# Shaping a Minibinder Against an Acylphosphatase

Picture a phenylalanine, its large aromatic ring carried on a loop, with a methionine right beside it. That was the most distinctive residue of the site on our target, an acylphosphatase from Selenomonadaceae.

Here was the target: MSTVIRRYACAEGRVQGVGFRMFVRQQAVMRDITGWVKNMSDGTVTMELQGAADAVEAAFDAMRAGNMFIRVDHLTIEERALLDGERSFDVRY

And here was the starting minibinder, 67 residues long: QPPPYTLEEILRHLAEILPDSFFEPLREIIKAPGLSREEKRRRFREFFRRFDFEPSDEMLDELEKMQ

Modelled complex:
């Protein structure tokens, strides 16, 4: 049904120290998305998500909705080339 | 902006997204005899940071009062 895509994203807002990277991992694992998520020194969180297009978009929608701790003020998204052989979603430190 | 979260709210949230076994280290810190205040606070910070959560001083104060 959906094609496989890879997206880079940069999240700005209340996104560090509020469980956001674990939230992103949870959304990715439940949707069979592979990739990574990392805190950046400028206060943003960056990530790459690879999976079915509808799954990746649903994960971004969940991030935009946030929760009582997480507030994504801006989410910049860019296309990326697929990676071959990626089998996990990693929280990077 | 949202108000400060209570310890109970944070723990309830984490329990919705993590297996119960992930909380055993937290219970061990709470019940551990002979730890200094500084050592307990350090271990609490380490626990929450594994889940990408930075605990506030108020939350650490609440955790220290638990027995």
């Amino acid at each position: 049904m959906s094609t496989v895509i890879r997206r880079y994203a940069c999240a700005e807002g209340r996104v560090q120290g509020v469980g956001f990277r674990m939230f992103v991992r949870q959304q990715a694992v439940m949707r069979d998305i592979t990739g990574w998520v990392k805190n950046m020194s400028d206060g943003t969180v960056t990530m790459e998500l690879q999976g079915a297009a509808d799954a990746v978009e649903a994960a971004f929608d969940a991030m935009r909705a946030g929760n009582m701790f997480i507030r994504v003020d801006h989410l910049t998204i860019e296309e990326r080339a697929l990676l071959d052989g990626e089998r996990s979603f990693d929280v990077r430190y | 902006q949202p108000p400060p979260y209570t310890l109970e709210e944070i723990l309830r949230h984490l329990a919705e997204i993590l297996p119960d076994s992930f909380f055993e280290p937290l219970r061990e810190i709470i019940k551990a005899p002979g730890l200094s205040r500084e050592e307990k606070r350090r271990r609490f910070r380490e626990f929450f940071r594994r889940f990408d959560f930075e605990p506030s001083d108020e939350m650490l104060d609440e955790l220290e009062k638990m027995q």

Every structure and binding effect I describe is a model prediction, and experiments might show otherwise. Each design was made from the best one so far, the current lead, and compared with it.

## P2D and D52W

The variant with P2D and D52W was predicted to bind less tightly than the starting design. Both changes fell in binder loops, but neither version could be placed reliably on the target, so I had no contacts to explain the drop. Neither change was kept.

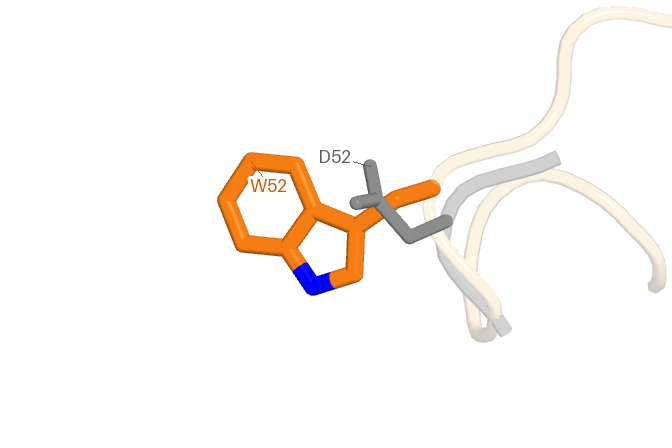
D52W, with the old binder laid onto the new pose and no target residue near enough to draw; close-ups show old side chains in gray, new ones in orange and target residues in blue. Throughout, dashed lines are the polar contacts of just the one model drawn; only those that persist from model to model count as bonds in the text.

## Y5V and F51H

My read on the prediction for Y5V with F51H: probably no real difference. The binder traded a loop tyrosine for valine and a helix 3 phenylalanine for histidine, and its position remained uncertain. The starting design stayed the current lead.

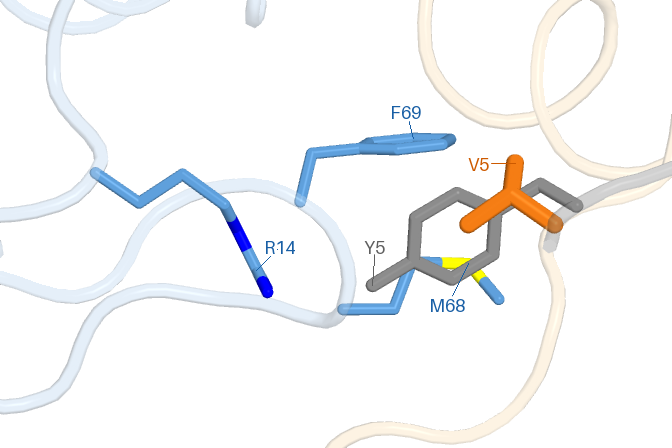
Y5V, with target residues Arg14, Met68 and Phe69.

## L18I and E54R

When the binder carried L18I and E54R, its predicted affinity rose sharply, and it settled into a credible pose. Of these two loop residues, Ile18 only grazed the target's Gln26, while Arg54 made a hydrogen bond with the target's Gly17, backbone to backbone.

Such a bond needs no particular side chain, so it did not explain the gain, and I could not divide the credit between the changes. Both were carried forward.

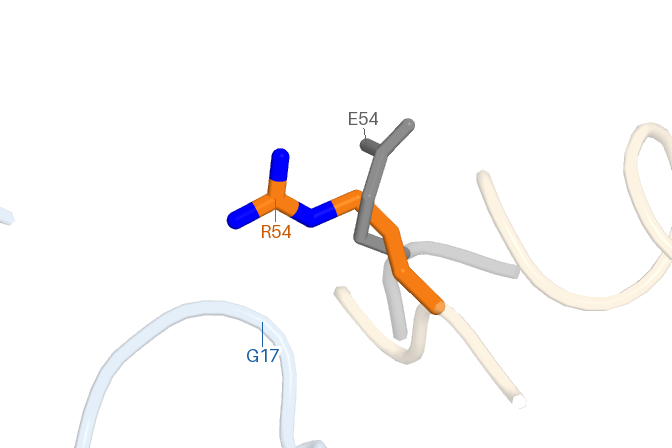
E54R, with target residue Gly17.

## F51Y

Computationally, the binder carrying F51Y bound very unfavorably compared with the current lead. Its Phe51 had rested against the target's Met22, and with tyrosine the pose became uncertain. Methionine is a good nonpolar partner for an aromatic ring, and I suspect the added hydroxyl found too little room or no hydrogen-bond partner. Phe51 stayed.

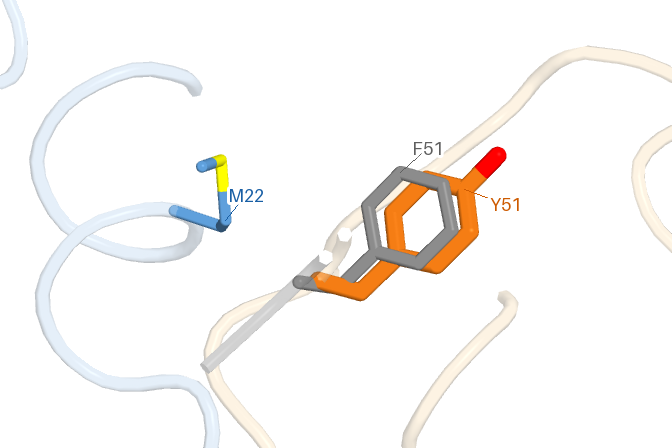
F51Y, with target residue Met22.

## D52K

The D52K variant was expected to bind far less tightly than the current lead. The binder's loop residue Asp52 had formed backbone hydrogen bonds with the backbone of target residues Val18 and Gly19, plus a salt bridge with Arg21. With lysine, no dependable pose remained. Reversing the charge probably turned attraction to Arg21 into repulsion, and the change was dropped.

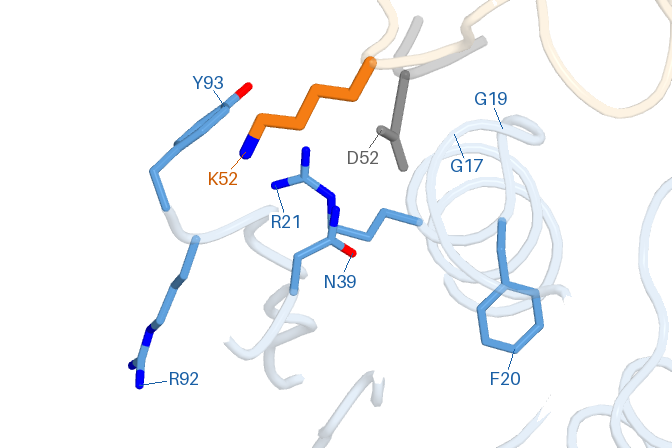
D52K laid onto the earlier design's pose, with target residues including Gly17, Gly19, Arg21 and Asn39.

## E16Q

My read on the modelled E16Q design: probably a gain in affinity. In binder helix 1, Glu16 had lain against the target's Phe23 and hydrogen-bonded to its Asn67. Glutamine kept both contacts, though a bond from the binder's backbone to the target's Gln26 disappeared.

A neutral amide of the same length may sit more comfortably beside an aromatic ring than a charged carboxylate does. This design became the current lead.

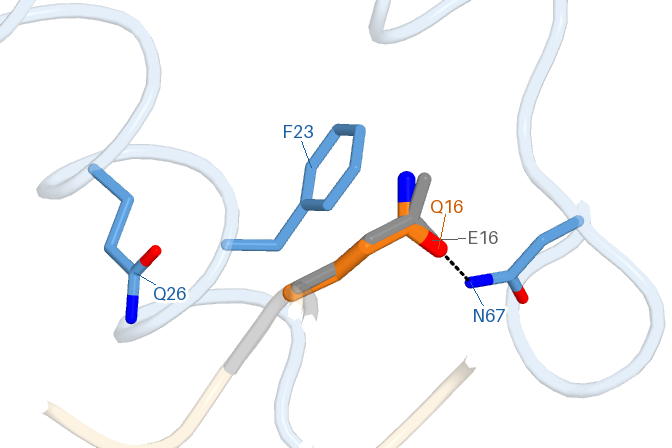
E16Q, with target residues Phe23, Gln26 and Asn67.

## H13N

Once the binder carried H13N, its computed affinity rose. His13, in helix 1, had touched the target's Phe69 and Ile70 and hydrogen-bonded to Asn67 and the backbone of Val18. The smaller asparagine instead nestled against the target's Asn67, Met68 and Phe69, bonding to the backbone of Met68.

The neighbors shifted too. The target's Met68 gained binder Ile10 and lost its close contact with Glu9, while the target's Phe69 gained binder Leu14 and Ile17 and lost Tyr5. Ile17 also left the target's Phe23. My inference was that the shorter side chain let the helix seat its nonpolar face against the target loop. H13N was carried forward.

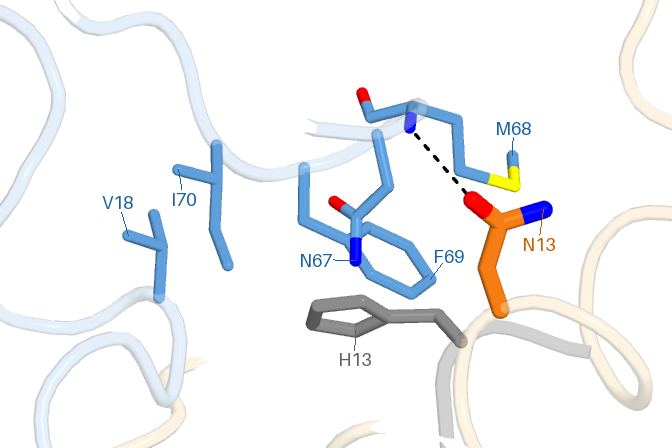
H13N, with target residues Val18, Asn67, Met68, Phe69 and Ile70.

## Y5R and F53W

In the computation, the binder with Y5R and F53W compared very poorly with the current lead. Arg5 gave up the tyrosine's contact with the target's Met68. Trp53 still met the target's Val18 and Phe69, and reached Gly19 too.

Elsewhere, the backbone of binder Gln16 gained a bond to target Gln26, but binder Ile17 lost Phe69, and Asp52 lost its backbone bond to Val18. The larger ring may have pushed its neighbors away, though either change could have been responsible. Neither was kept.

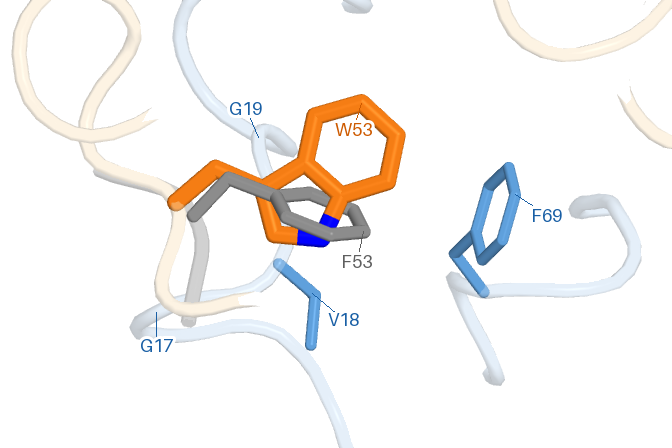
F53W, with target residues Gly17, Val18, Gly19 and Phe69.

## F51Y and F53A

The variant with F51Y and F53A was predicted to bind much less tightly than the current lead. The two phenylalanines had covered the target's Met22, Val18 and Phe69, and without them the binder had no clear placement. F51Y had done similar harm alone, so I could not judge the alanine's share. Both were discarded.

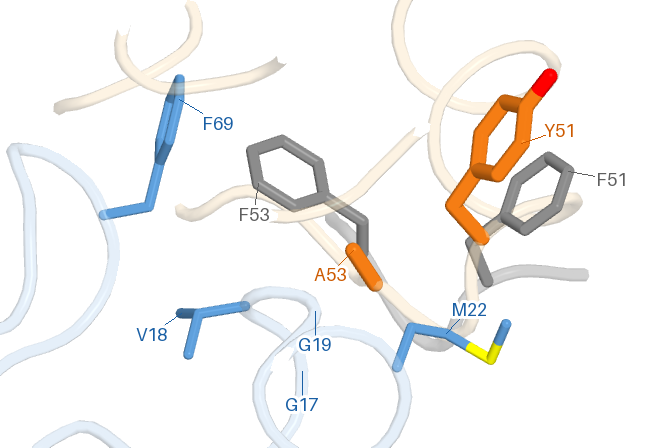
F53A and F51Y, with target residues Gly17, Val18, Gly19, Met22 and Phe69.

## E64I

My read on the prediction for E64I: probably a loss in affinity. Neither glutamate nor isoleucine at this helix 4 position made lasting contact with the target, so the interface offered no explanation. The binder kept Glu64.

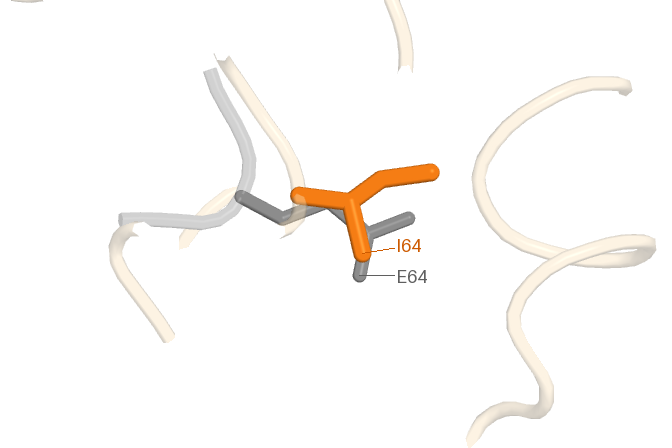
E64I, with no target residue close enough to draw.

## R54N

With R54N in the binder, modelled affinity held about steady. Asparagine made the same main-chain hydrogen bond to the target's Gly17, suggesting that arginine's length and positive charge were dispensable here. The current lead was unchanged.

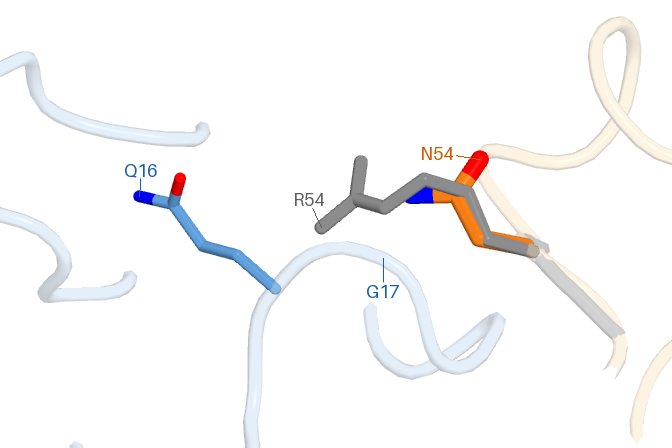
R54N, with target residues Gln16 and Gly17.

## E9W

Computationally, the binder carrying E9W bound comparably to the current lead. Glu9, in helix 1, had only brushed the target's Met68, whereas tryptophan leaned fully against it. Extra nonpolar contact here apparently bought little, and the change was not adopted.

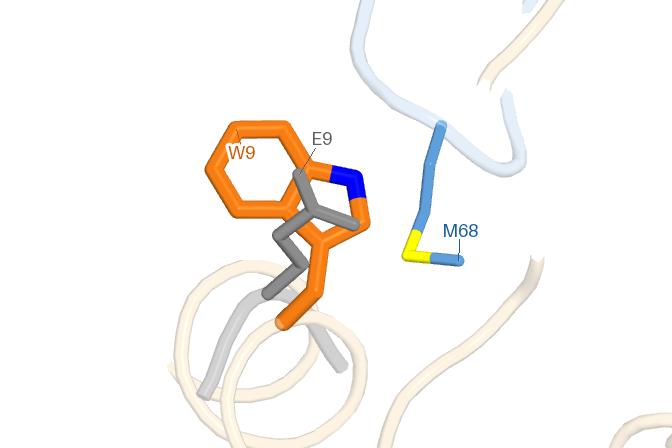
E9W, with target residue Met68.

## L14K

The L14K variant was expected to hold the target far more weakly than the current lead did. Leu14, in helix 1, had pressed against the target's Phe69, and lysine left the pose unresolved. Burying a charge beside that ring probably cost too much, since a charge must shed its water to get there. Leu14 stayed.

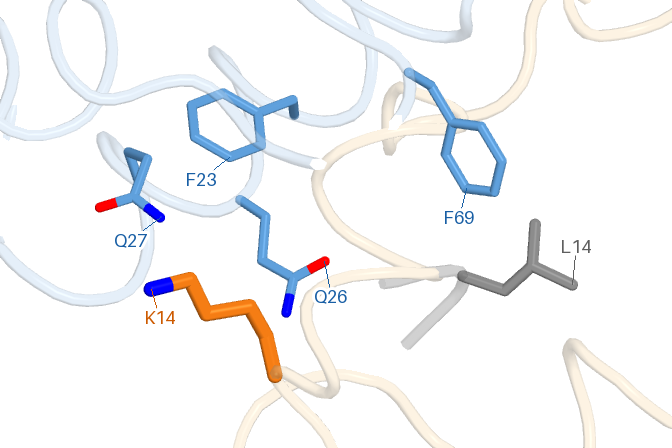
L14K laid onto the earlier design's pose, with target residues Phe23, Gln26, Gln27 and Phe69.

## E9I and I17E

My read on the computed result for E9I with I17E: probably a large loss in affinity. No reliable pose survived. The binder's Glu9 had been marginal at the interface, but its Ile17 had fitted among the target's Gly19, Met22 and Phe69.

Because position 9 had tolerated tryptophan, I suspected the charge introduced into the nonpolar surroundings of position 17, although no design isolated it. Both changes were dropped.

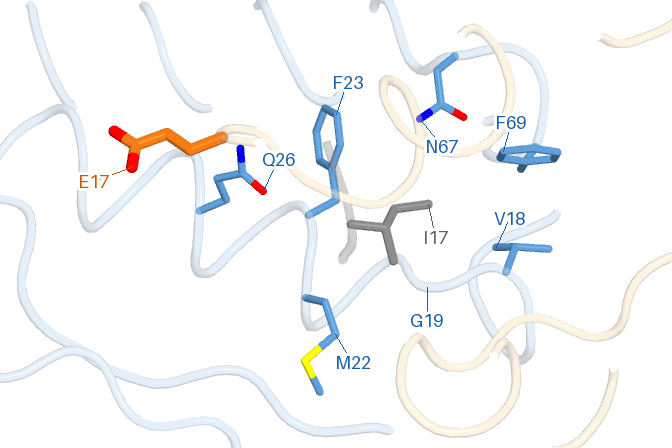
I17E laid onto the earlier design's pose, with target residues including Gly19, Met22 and Phe69.

## F53I

When the binder carried F53I, its predicted affinity fell steeply. Its loop residue Phe53 had spanned the target's Val18 and Phe69, while isoleucine touched only Gly19. Being hydrophobic was apparently not enough, and the position probably needed the reach and flat shape of the ring. Phe53 was retained.

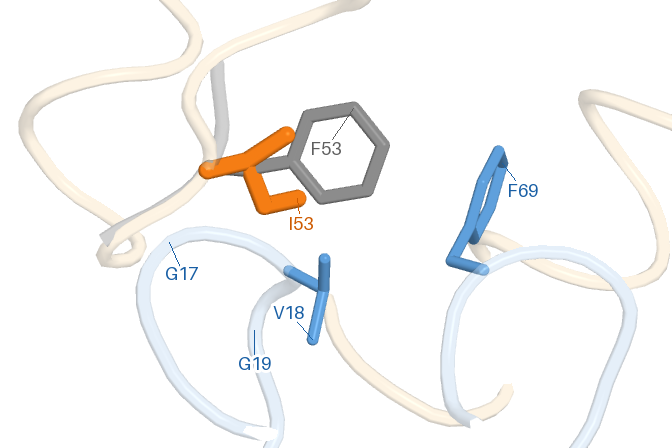
F53I, with target residues Gly17, Val18, Gly19 and Phe69.

## F51H

As modelled, the binder carrying F51H bound much less favorably than the current lead. Phenylalanine had sat firmly against the target's Met22, but histidine merely skimmed Met22 and Gly19. Next door, binder Asp52 picked up contacts with those two residues and lost its hydrogen bond to the target's Asn39.

The smaller, more polar ring probably made a poorer partner for methionine. The same change had seemed harmless alongside Y5V, perhaps because there was then no settled interface to disturb. It was not kept.

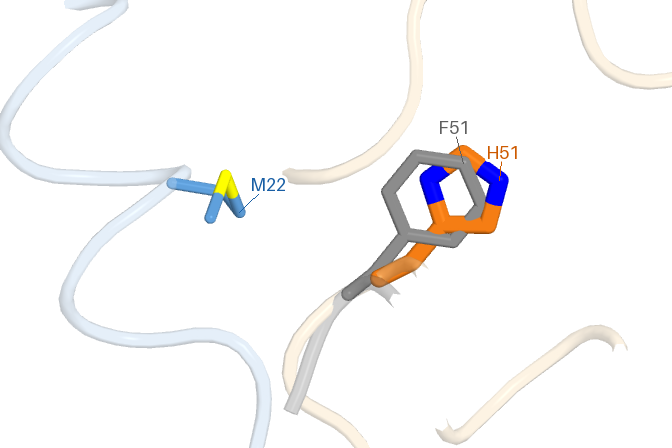
F51H, with target residue Met22.

## A15S and R54K

The variant with A15S and R54K was predicted to bind about as well as the current lead. Serine in helix 1, like alanine, scarcely reached the target's Gln26, and lysine preserved the backbone pairing with its Gly17. With the contacts essentially the same, the current lead stood.

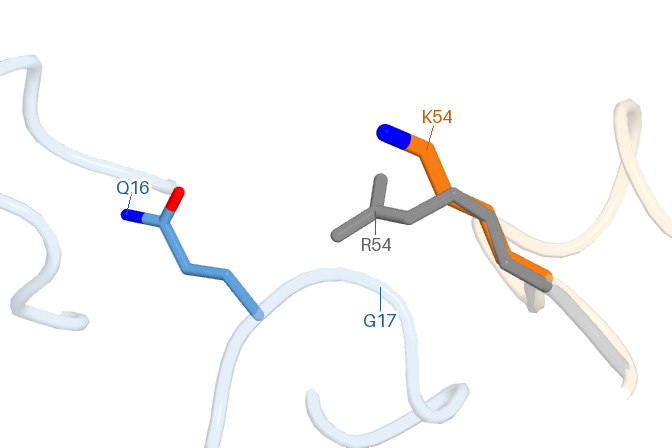
R54K, with target residues Gln16 and Gly17.

## I10H and Q16T

My read on the prediction for I10H with Q16T: probably a major loss in affinity. Yet in helix 1, His10 kept contact with the target's Met68 and added Phe69, while Thr16 still touched the target's Phe23 and bonded to Asn67.

These contacts did not account for the loss. A polar ring among nonpolar neighbors might have contributed, as might threonine's poor fit to helices. Neither change went forward.

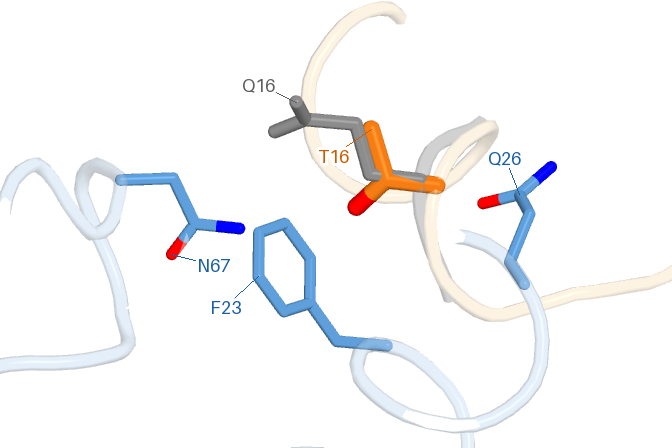
Q16T, with target residues Phe23, Gln26 and Asn67.

## Q16A and F53H

With Q16A and F53H in the binder, computed affinity dropped a long way. Ala16 still met the target's Phe23 but could not bond to Asn67. His53 kept contact with the target's Val18 and Phe69, though with a more polar ring, and binder Asp52 lost its bond to target Asn39. Either the missing bonds or the polarity could have mattered, and both changes were set aside.

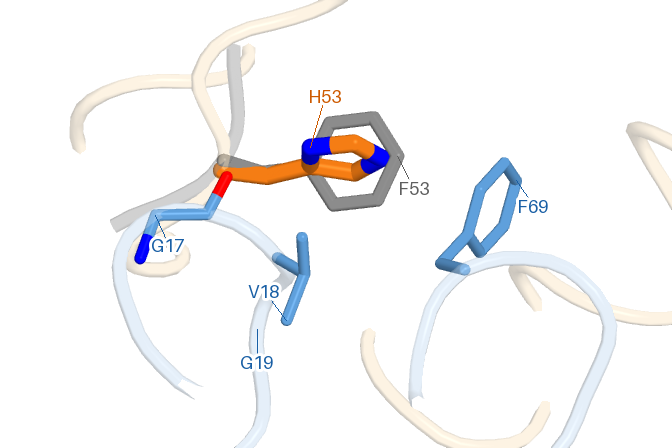
F53H, with target residues Gly17, Val18, Gly19 and Phe69.

## L18I, E54R, E16Q and H13N together

The best design overall was the one that added H13N to L18I, E54R and E16Q. It was predicted to bind far better than the start, with a confidently modelled interface.

Here was its sequence: QPPPYTLEEILRNLAQIIPDSFFEPLREIIKAPGLSREEKRRRFREFFRRFDFRPSDEMLDELEKMQ

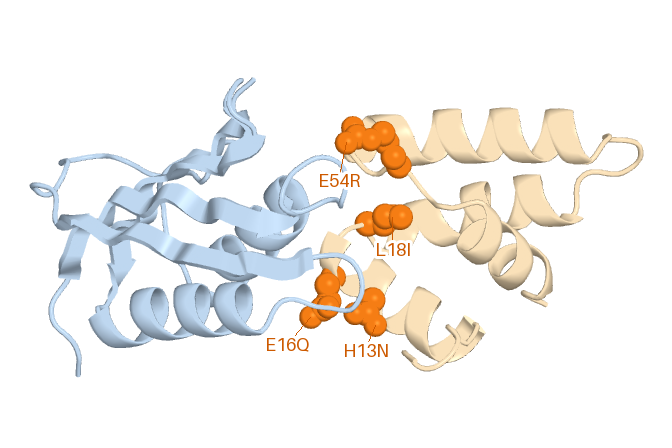
The whole final complex, with the target in pale blue, the binder in pale orange and side chains that differ from the start as orange spheres.

So what did this target want? The predictions favored nonpolar cover for its Phe69, supplied by binder Leu14, Ile17, Phe53 and Met59, with binder Tyr5 and Ile10 against the neighboring Met68. They favored phenylalanine at binder position 51, facing the target's Met22, and at 53, spanning its Val18 and Phe69.

Among polar residues, they favored neutral amides at binder positions 13 and 16, bonding to the target's Met68 backbone and Asn67 respectively. They also favored aspartate at 52, engaging the target's Arg21, Asn39 and the backbone from Gly17 to Gly19. Binder position 54 bonded through its backbone and accepted arginine, asparagine or lysine, while positions 9 and 15 showed some tolerance.

The predictions argued against reversing the charge at binder position 52, putting charges at 14 or probably 17, and replacing either phenylalanine, even with a close relative.